Engineer: The target is a bacterial response regulator receiver domain-containing protein.

Target sequence: MSLYRTILLVDDDKEDQEIFRDAIEEVDTSVHCLCANNGEEALVLLSNDITAQPDLLFIDLNMPRLNGKQVLQEIKKQPHLDGIPVIMYSTFFGEADIAEITAAGAVHHMIKPTKFADLCESLERILATRW

Starting nanobody, numbered sequentially: EVQLQASGGGLVQPGGSLRLSCAASGITSSNAPMSWYRQAPGKQREVVATIFSDGQTLYQDSVEGRFTISRDMAKNTVYLQMNSLKPEDTAVYFCNAMEIDGGLLSYWGQGTQVTVSS

Predicted complex (target, then binder):
């Protein structure tokens, strides 16, 4: 039995969304992967009954207008969503970023791997971890 | 001031069609996702369809294939084309926009009544 059934990635980059979706499928075909282009779209997906409720979130830190920390903060303000583990996902994290996202309630942060195989390996470990 | 004005409801026979419109003004992000909801008497409000900034759409299972959500970005207007209407589609239909601007903001339009009966 998979620990997670439905994953949501919040990332404004369509190519990163595609790569992430492909990696999830490579690691575990029973896991459904949803993607949102920004925080507003993520909250719509998290708030309606059309799609299965995500039970693990990945949020890109660097997005235009509303960055990943702001999105994390808004999600954690919602009582019915604050129990969903959030992993921050970025090409780069500064020391202040790590402190801020941890304080805001992220359970983990990871650097976007440049190689597909490395992404698959990281996701395999993440999906096997109870967060 | 954000305003959402839903219109286009009416009385139709089963199998008929209606097109709902929702004009939006005052939203700070022109790319805010927009949704149609409906509420039948004695039931909770439920999402019917959503359109995202990149044009992707989601539909409730009971309306997929019969309803089409679309958006005219130049007019800030969202449409719901409803075909093959059934009595169970009878409800007040509401449009919704959601944005994050210093906090989560959810905006609702006035409802428009759709009645499907023979």
């Amino acid at each position: 039995m998979s620990l997670y059934r439905t994953i949501l990635l919040v990332d404004d980059d369509k190519e990163d969304q595609e790569i992430f979706r492909d990696a999830i499928e490579e690691v575990d075909t029973s896991v459904h992967c949803l993607c949102a282009n920004n925080g507003e779209e993520a909250l719509v997906l998290l708030s309606n009954d059309i799609t299965a409720q995500p039970d693990l979130l990945f949020i890109d830190l660097n997005m235009p207008r509303l960055n990943g920390k702001q999105v994390l903060q808004e999600i954690k303000k919602q009582p019915h969503l604050d129990g969903i583990p959030v992993i921050m996902y970025s090409t780069f994290f500064g020391e202040a970023d790590i402190a801020e996202i941890t304080a805001a309630g992220a359970v983990h942060h990871m650097i976007k791997p440049t190689k597909f195989a490395d992404l698959c390996e990281s996701l395999e470990r993440i999906l096997a971890t109870r967060w | 001031e954000v305003q959402l004005q839903a219109s286009g409801g009416g009385l139709v026979q089963p199998g008929g069609s209606l097109r709902l419109s929702c004009a939006a003004s005052g939203i700070t992000s022109s790319n805010a996702p927009m949704s149609w909801y409906r509420q039948a008497p004695g039931k909770q409000r439920e999402v019917v369809a959503t359109i995202f900034s990149d044009g992707q759409t989601l539909y409730q299972d009971s309306v997929e294939g019969r309803f089409t959500i679309s958006r005219d970005m130049a007019k800030n207007t969202v449409y719901l084309q409803m075909n093959s209407l059934k009595p169970e589609d009878t409800a007040v239909y509401f449009c919704n926009a959601m944005e994050i601007d210093g906090g989560l903001l959810s905006y609702w339009g006035q409802g428009t009544q759709v009645t499907v009966s023979s």

Analyst: All structures and mutation effects here are inferred from computer predictions, not measured.

Engineer: What do N31->L, F52->L, Q56->S and M98->L do to the nanobody?

Analyst: They are predicted to diminish binding. In CDR2, F52 lies against the target's E41, V44 and L45, whereas the smaller leucine reaches only E41, perhaps leaving hydrophobic surface uncovered. Positions 31 and 56 lose faint contacts, while L98 in CDR3 keeps the target's L43 and V44 and adds E40. The starting sequence remains the parent.

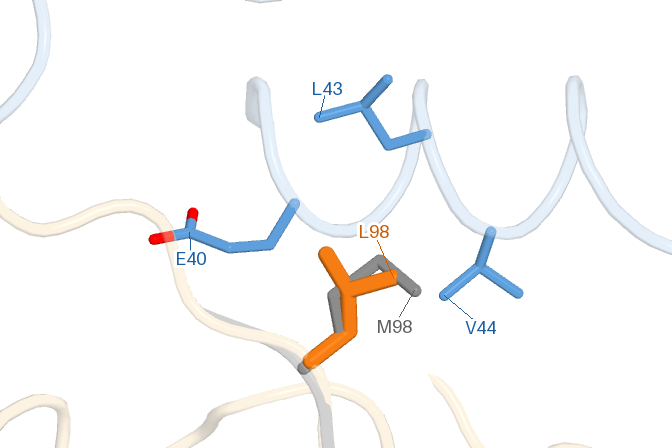
M98->L beside target E40, L43 and V44, with the old side chain gray, the new one orange and target residues blue. Dashes in these pictures mark polar contacts in a single prediction; the description keeps to bonds found in a majority of the models.

Engineer: And P33->K, T50->L, Y59->R and I100->L?

Analyst: That design ranks far lower, and the model cannot place it reliably. In the parent sequence, P33 of CDR1 rests on the target's E40, E41 and V44, and I100 of CDR3 covers a patch including L43 and L66. T50 and Y59 only graze the target. A long lysine may not fit where compact proline sits, even beside acidic residues.

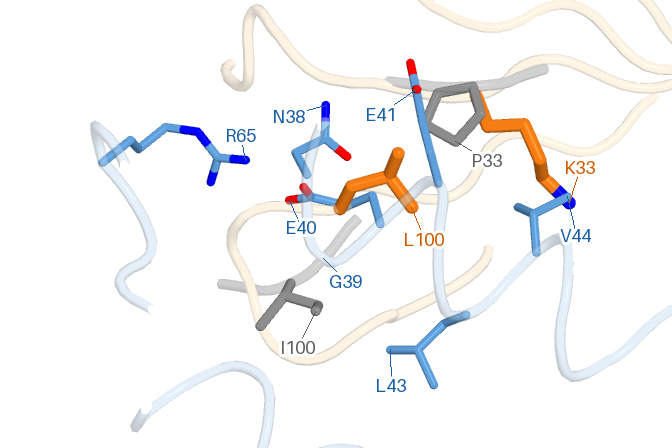
I100->L and P33->K, overlaid on the parent's pose near target E40, E41, L43 and V44.

Engineer: What about F52->H, S53->Q, D54->M and L104->V?

Analyst: Predicted binding diminishes sharply, leaving no dependable pose. The parent's S53 hydrogen-bonds to target E41, D54 forms a salt bridge with target K14, and L104 has a backbone hydrogen bond with target E74. Methionine cannot form that bridge, and histidine is more polar than F52, so CDR2 plausibly loses several supports together.

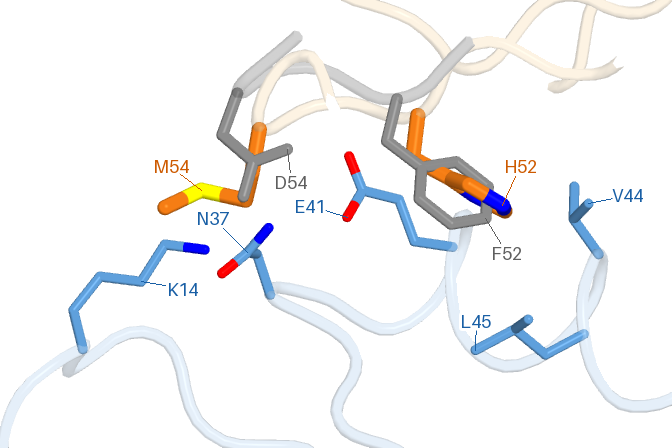
F52->H and D54->M, overlaid on the parent's pose near target K14, N37, E41, V44 and L45.

Engineer: How do F52->L, S53->T, D54->E and D101->L fare?

Analyst: They rank higher and become the parent sequence. T53 keeps the hydroxyl and its bond to target E41, and adds one to N38. E54 preserves the bridge to target K14 and gains a backbone bond with E41. L52 again touches only E41, and L101 makes no lasting contact. The richer polar network may outweigh lost contacts, including I100's backbone bond with target E40, but no mutation is isolated.

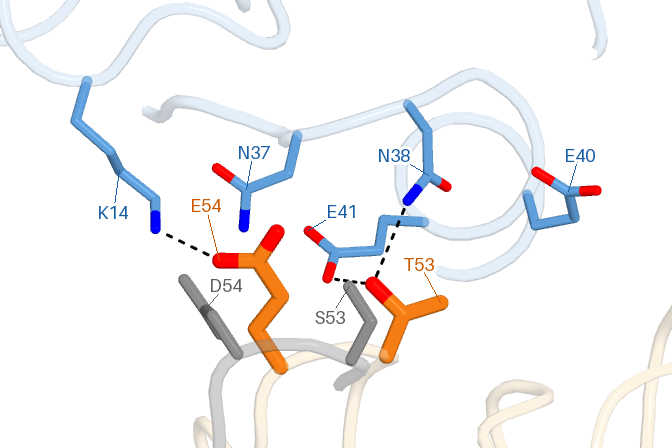
S53->T and D54->E with target K14, N37, N38, E40 and E41.

Engineer: Take Y59->F, I100->F, G102->T and L104->D.

Analyst: The design ranks lower. L104 touches the target's L43 and E74, and aspartate loses both, possibly because its negative charge suits neither a hydrophobic nor an acidic neighbor. F100 retains most of isoleucine's contacts, T102 loses a faint one with target K77, and position 59 stays marginal.

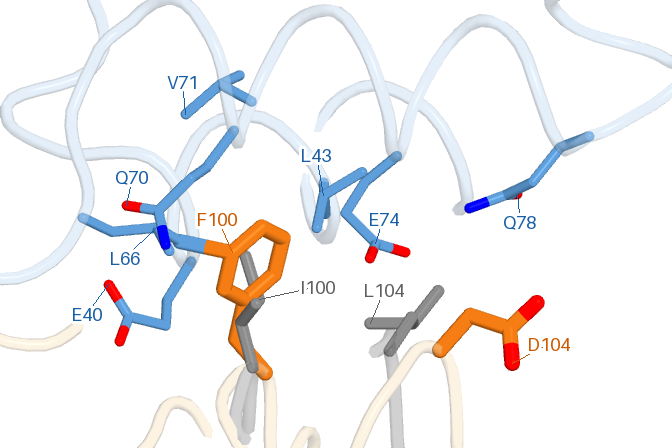
I100->F and L104->D with target E40, L43, L66, E74 and Q78.

Engineer: What happens with S29->V, S30->G, L105->P and S106->Q?

Analyst: These are predicted to boost binding and are carried forward. Direct contacts don't explain it, since only Q106 even brushes the target, at S47. The pose shifts, though: framework V47 gains a backbone bond with target D49, L52 now meets E40, E41 and V44, and E54 pairs with target R65. Glycine and proline may act by changing the loop shapes.

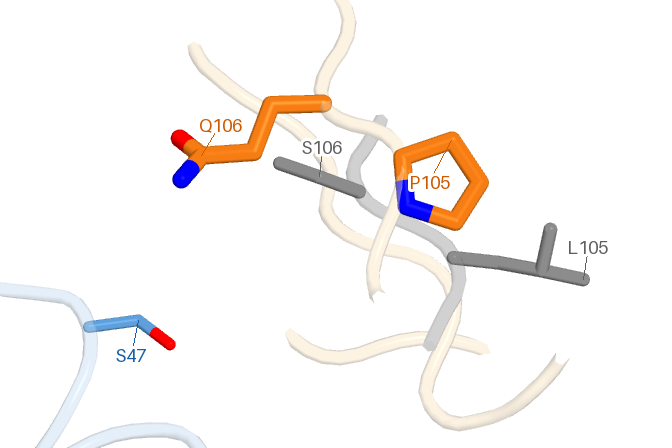
S106->Q and L105->P with target S47.

Engineer: And Q56->R, I100->H, G102->K and L104->T?

Analyst: Those rank much lower, with no trustworthy placement. In the new parent, Q56 hydrogen-bonds to target E41 and G102's backbone to target E74, while I100 and L104 both touch target L43. Polar replacements may cover that hydrophobic spot poorly, and positive charge near acidic residues evidently doesn't rescue the design.

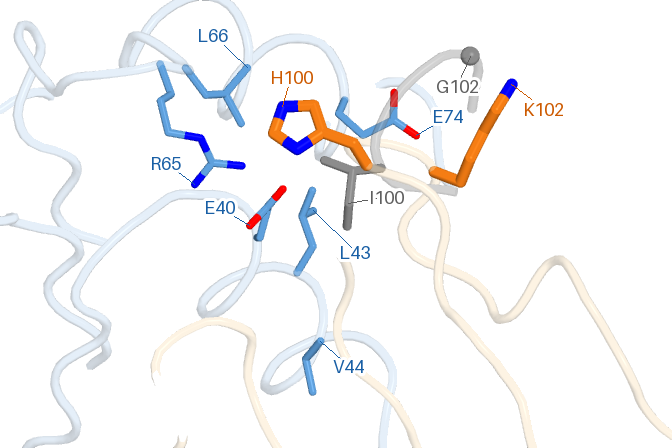
I100->H and G102->K with target E40, L43, L66 and E74.

Engineer: What do you see for T53->Y, I100->F and L101->I?

Analyst: A steep drop in predicted binding, and an uncertain pose. T53 now hydrogen-bonds to target E40, and L101 leans against target L66 and E74. Tyrosine puts its hydroxyl much farther out, and isoleucine branches closer to the backbone, so either might spoil the fit. F100 kept its contacts earlier, though before the pose shifted.

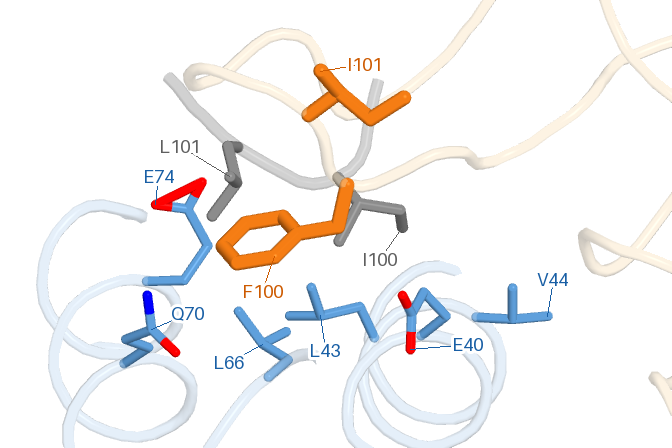
I100->F and L101->I with target E40, L43, L66 and E74.

Engineer: How about L52->N, L101->Y and G102->K?

Analyst: Again the design ranks far lower, without a reliable complex. Asparagine replaces the leucine covering target V44, tyrosine adds bulk by target L66, and lysine replaces the glycine bonded to target E74. Lost hydrophobic contact and crowding are both plausible.

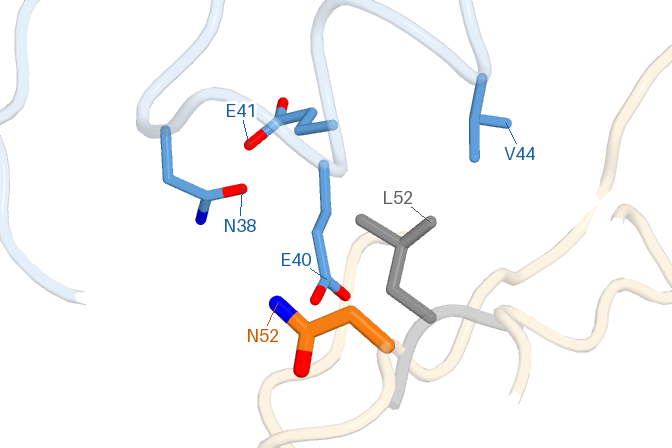
L52->N with target N38, E40, E41 and V44.

Engineer: Consider E54->D, M98->L, I100->P and Q106->S.

Analyst: They are predicted to diminish binding greatly, and the placement is unresolved. Aspartate served beside target K14 but may be too short to reach R65. The parent's M98 touches target V44 and S47, which Q106 skims. Proline at 100 could distort CDR3 where isoleucine met target E40, L43 and L66.

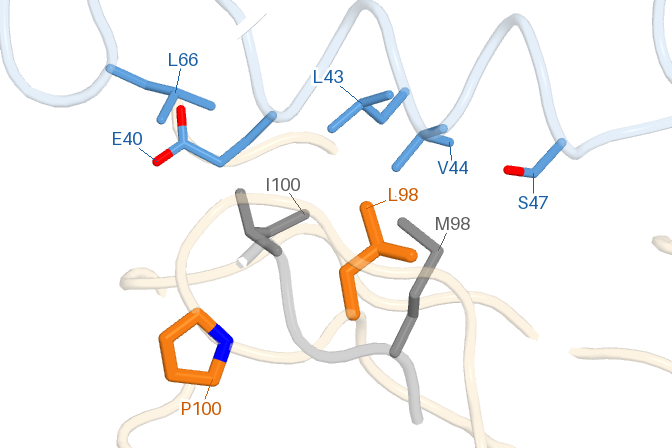
M98->L and I100->P with target E40, L43, V44, S47 and L66.

Engineer: What about A32->V, Y59->R and I100->L?

Analyst: This ranks higher and becomes the parent sequence. The contacts don't show why: V32 loses a faint touch with target E40, R59 grazes target I50 as tyrosine did, and L100 keeps only E40. Since R59 and L100 are tolerated here, P33->K or T50->L more likely caused the earlier drop, although the parent differed.

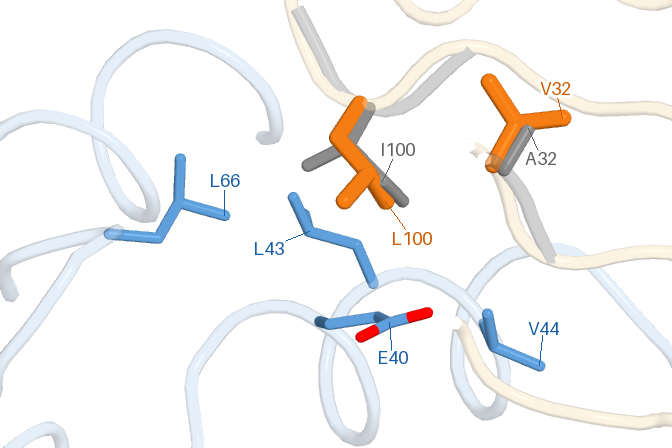
I100->L and A32->V with target E40, L43, V44 and L66.

Engineer: And L52->I, R59->F, L101->K and G102->F?

Analyst: Predicted binding falls markedly. I52 keeps target E41 but loses E40 and V44, suggesting that shape matters alongside hydrophobicity. K101 leaves target L66 and hardly reaches E74. F102 touches target K77, but the backbone bonds from 102 and 103 to E74 disappear. Position 59 stays peripheral, and new CDR2 bonds to target N37 and N38 don't compensate.

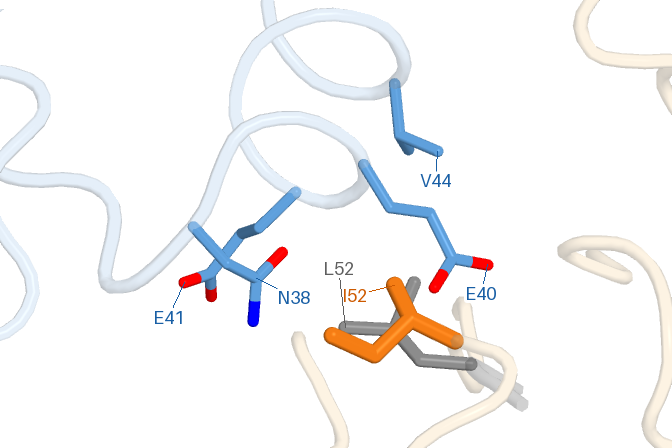
L52->I with target N38, E40, E41 and V44.

Engineer: What do E54->D, M98->L, L100->P and Q106->S do in this parent?

Analyst: They rank far lower here too, with no settled pose. E54 still bridges to target R65, and M98 spans target L43, V44 and S47. L100 touches only target E40, so any harm from proline may come through the backbone. These mutations still can't be separated.

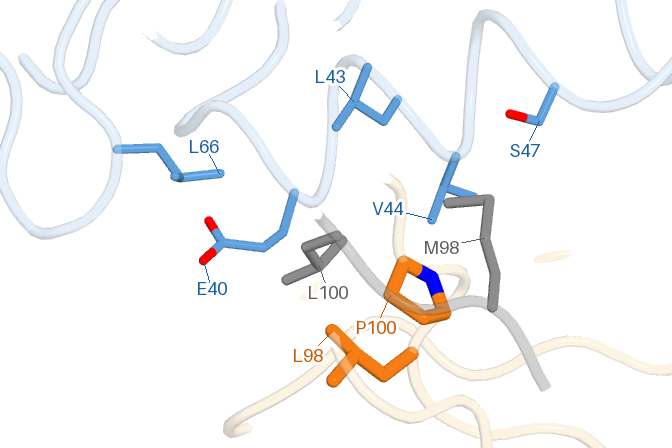
L100->P and M98->L with target E40, L43, V44, S47 and L66.

Engineer: How do L52->G, E54->F, L100->V and L101->F compare?

Analyst: The design ranks much lower. G52 has no side chain to cover target V44, and F54 touches target R65 but cannot form the salt bridge. V100 gains target L66, while F101 loses it and nearly loses E74. The combined losses probably outweigh valine's gain.

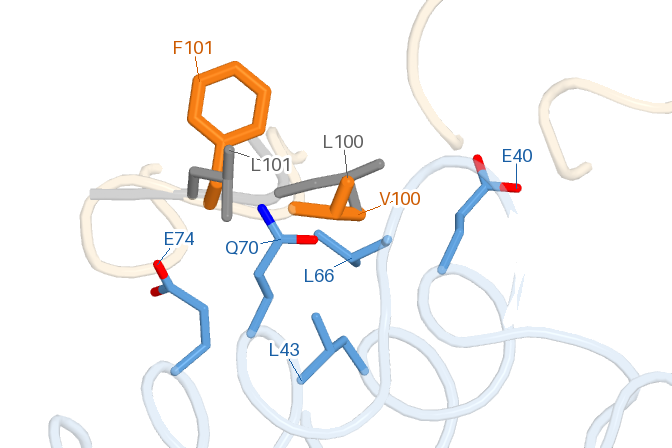
L100->V and L101->F with target E40, L43, L66 and E74.

Engineer: What about T50->P, L100->I and G103->R?

Analyst: These are predicted to diminish binding substantially. P50 loses target V44, and R103 gives up glycine's backbone bonds with target E74 and Q78. Binder V47 also loses target D49, and L101 loses L66. I100 keeps target E40 and served in earlier parents, so positions 50 and 103 are the likelier causes.

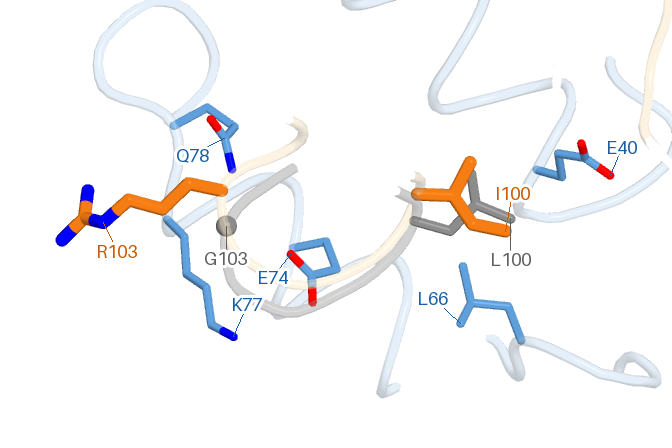
L100->I and G103->R with target E40, L66, E74, K77 and Q78.

Engineer: And L52->R, L100->Y and G103->L?

Analyst: That ranks far lower, and its placement is unreliable. Arginine brings charge where leucine covered target V44, and tyrosine adds bulk by target E40. Both replacements tried for G103 occur in much lower-ranked designs, suggesting that its approach to target E74 and Q78 favors glycine, though neither was tried alone.

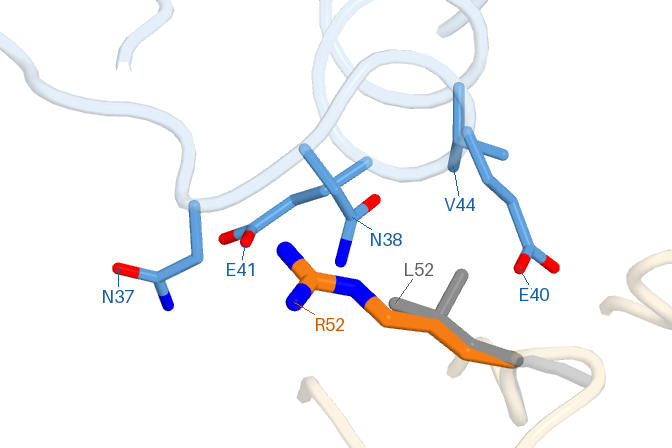
L52->R, overlaid on the parent's pose near target N38, E40, E41 and V44.

Engineer: Which design comes out best overall?

Analyst: The one that added A32->V, Y59->R and I100->L. It ranks far above the start, with a confidently predicted interface.

Final sequence: EVQLQASGGGLVQPGGSLRLSCAASGITVGNVPMSWYRQAPGKQREVVATILTEGQTLRQDSVEGRFTISRDMAKNTVYLQMNSLKPEDTAVYFCNAMELLGGLPQYWGQGTQVTVSS

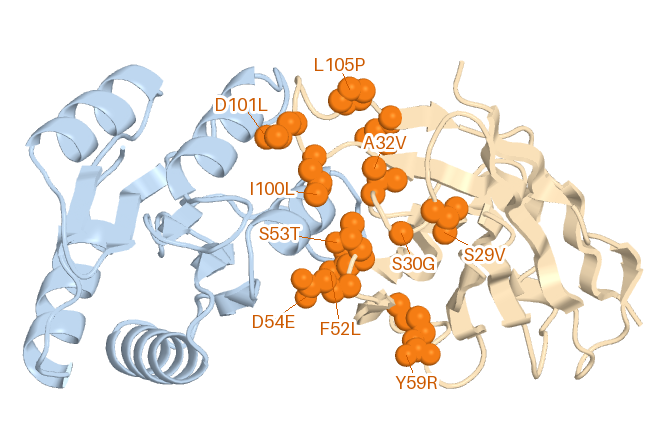
The final complex, with the target pale blue, the binder pale orange and side chains that differ from the start as orange spheres.

Engineer: What does this target want from a binder?

Analyst: The predictions favor nonpolar cover over the target's L43, V44 and L66, supplied by binder P33, L52, M98, L101 and L104, with leucine or isoleucine at 100. Around that, they favor small hydroxyl side chains at 50 and 53, the latter bonding to target E40, and glutamate at 54 for target R65. Glycines at 102 and 103 let the backbone bond to target E74 and Q78, while framework V47 meets target N48, D49 and I50.

They disfavor designs with charged or polar replacements for the contacting leucines, side chains on those glycines, aromatics at 100 or 101, or proline at 50 or 100. Positive charge alone doesn't appear to help on this acidic surface. Because mutations came in groups, each preference remains an inference.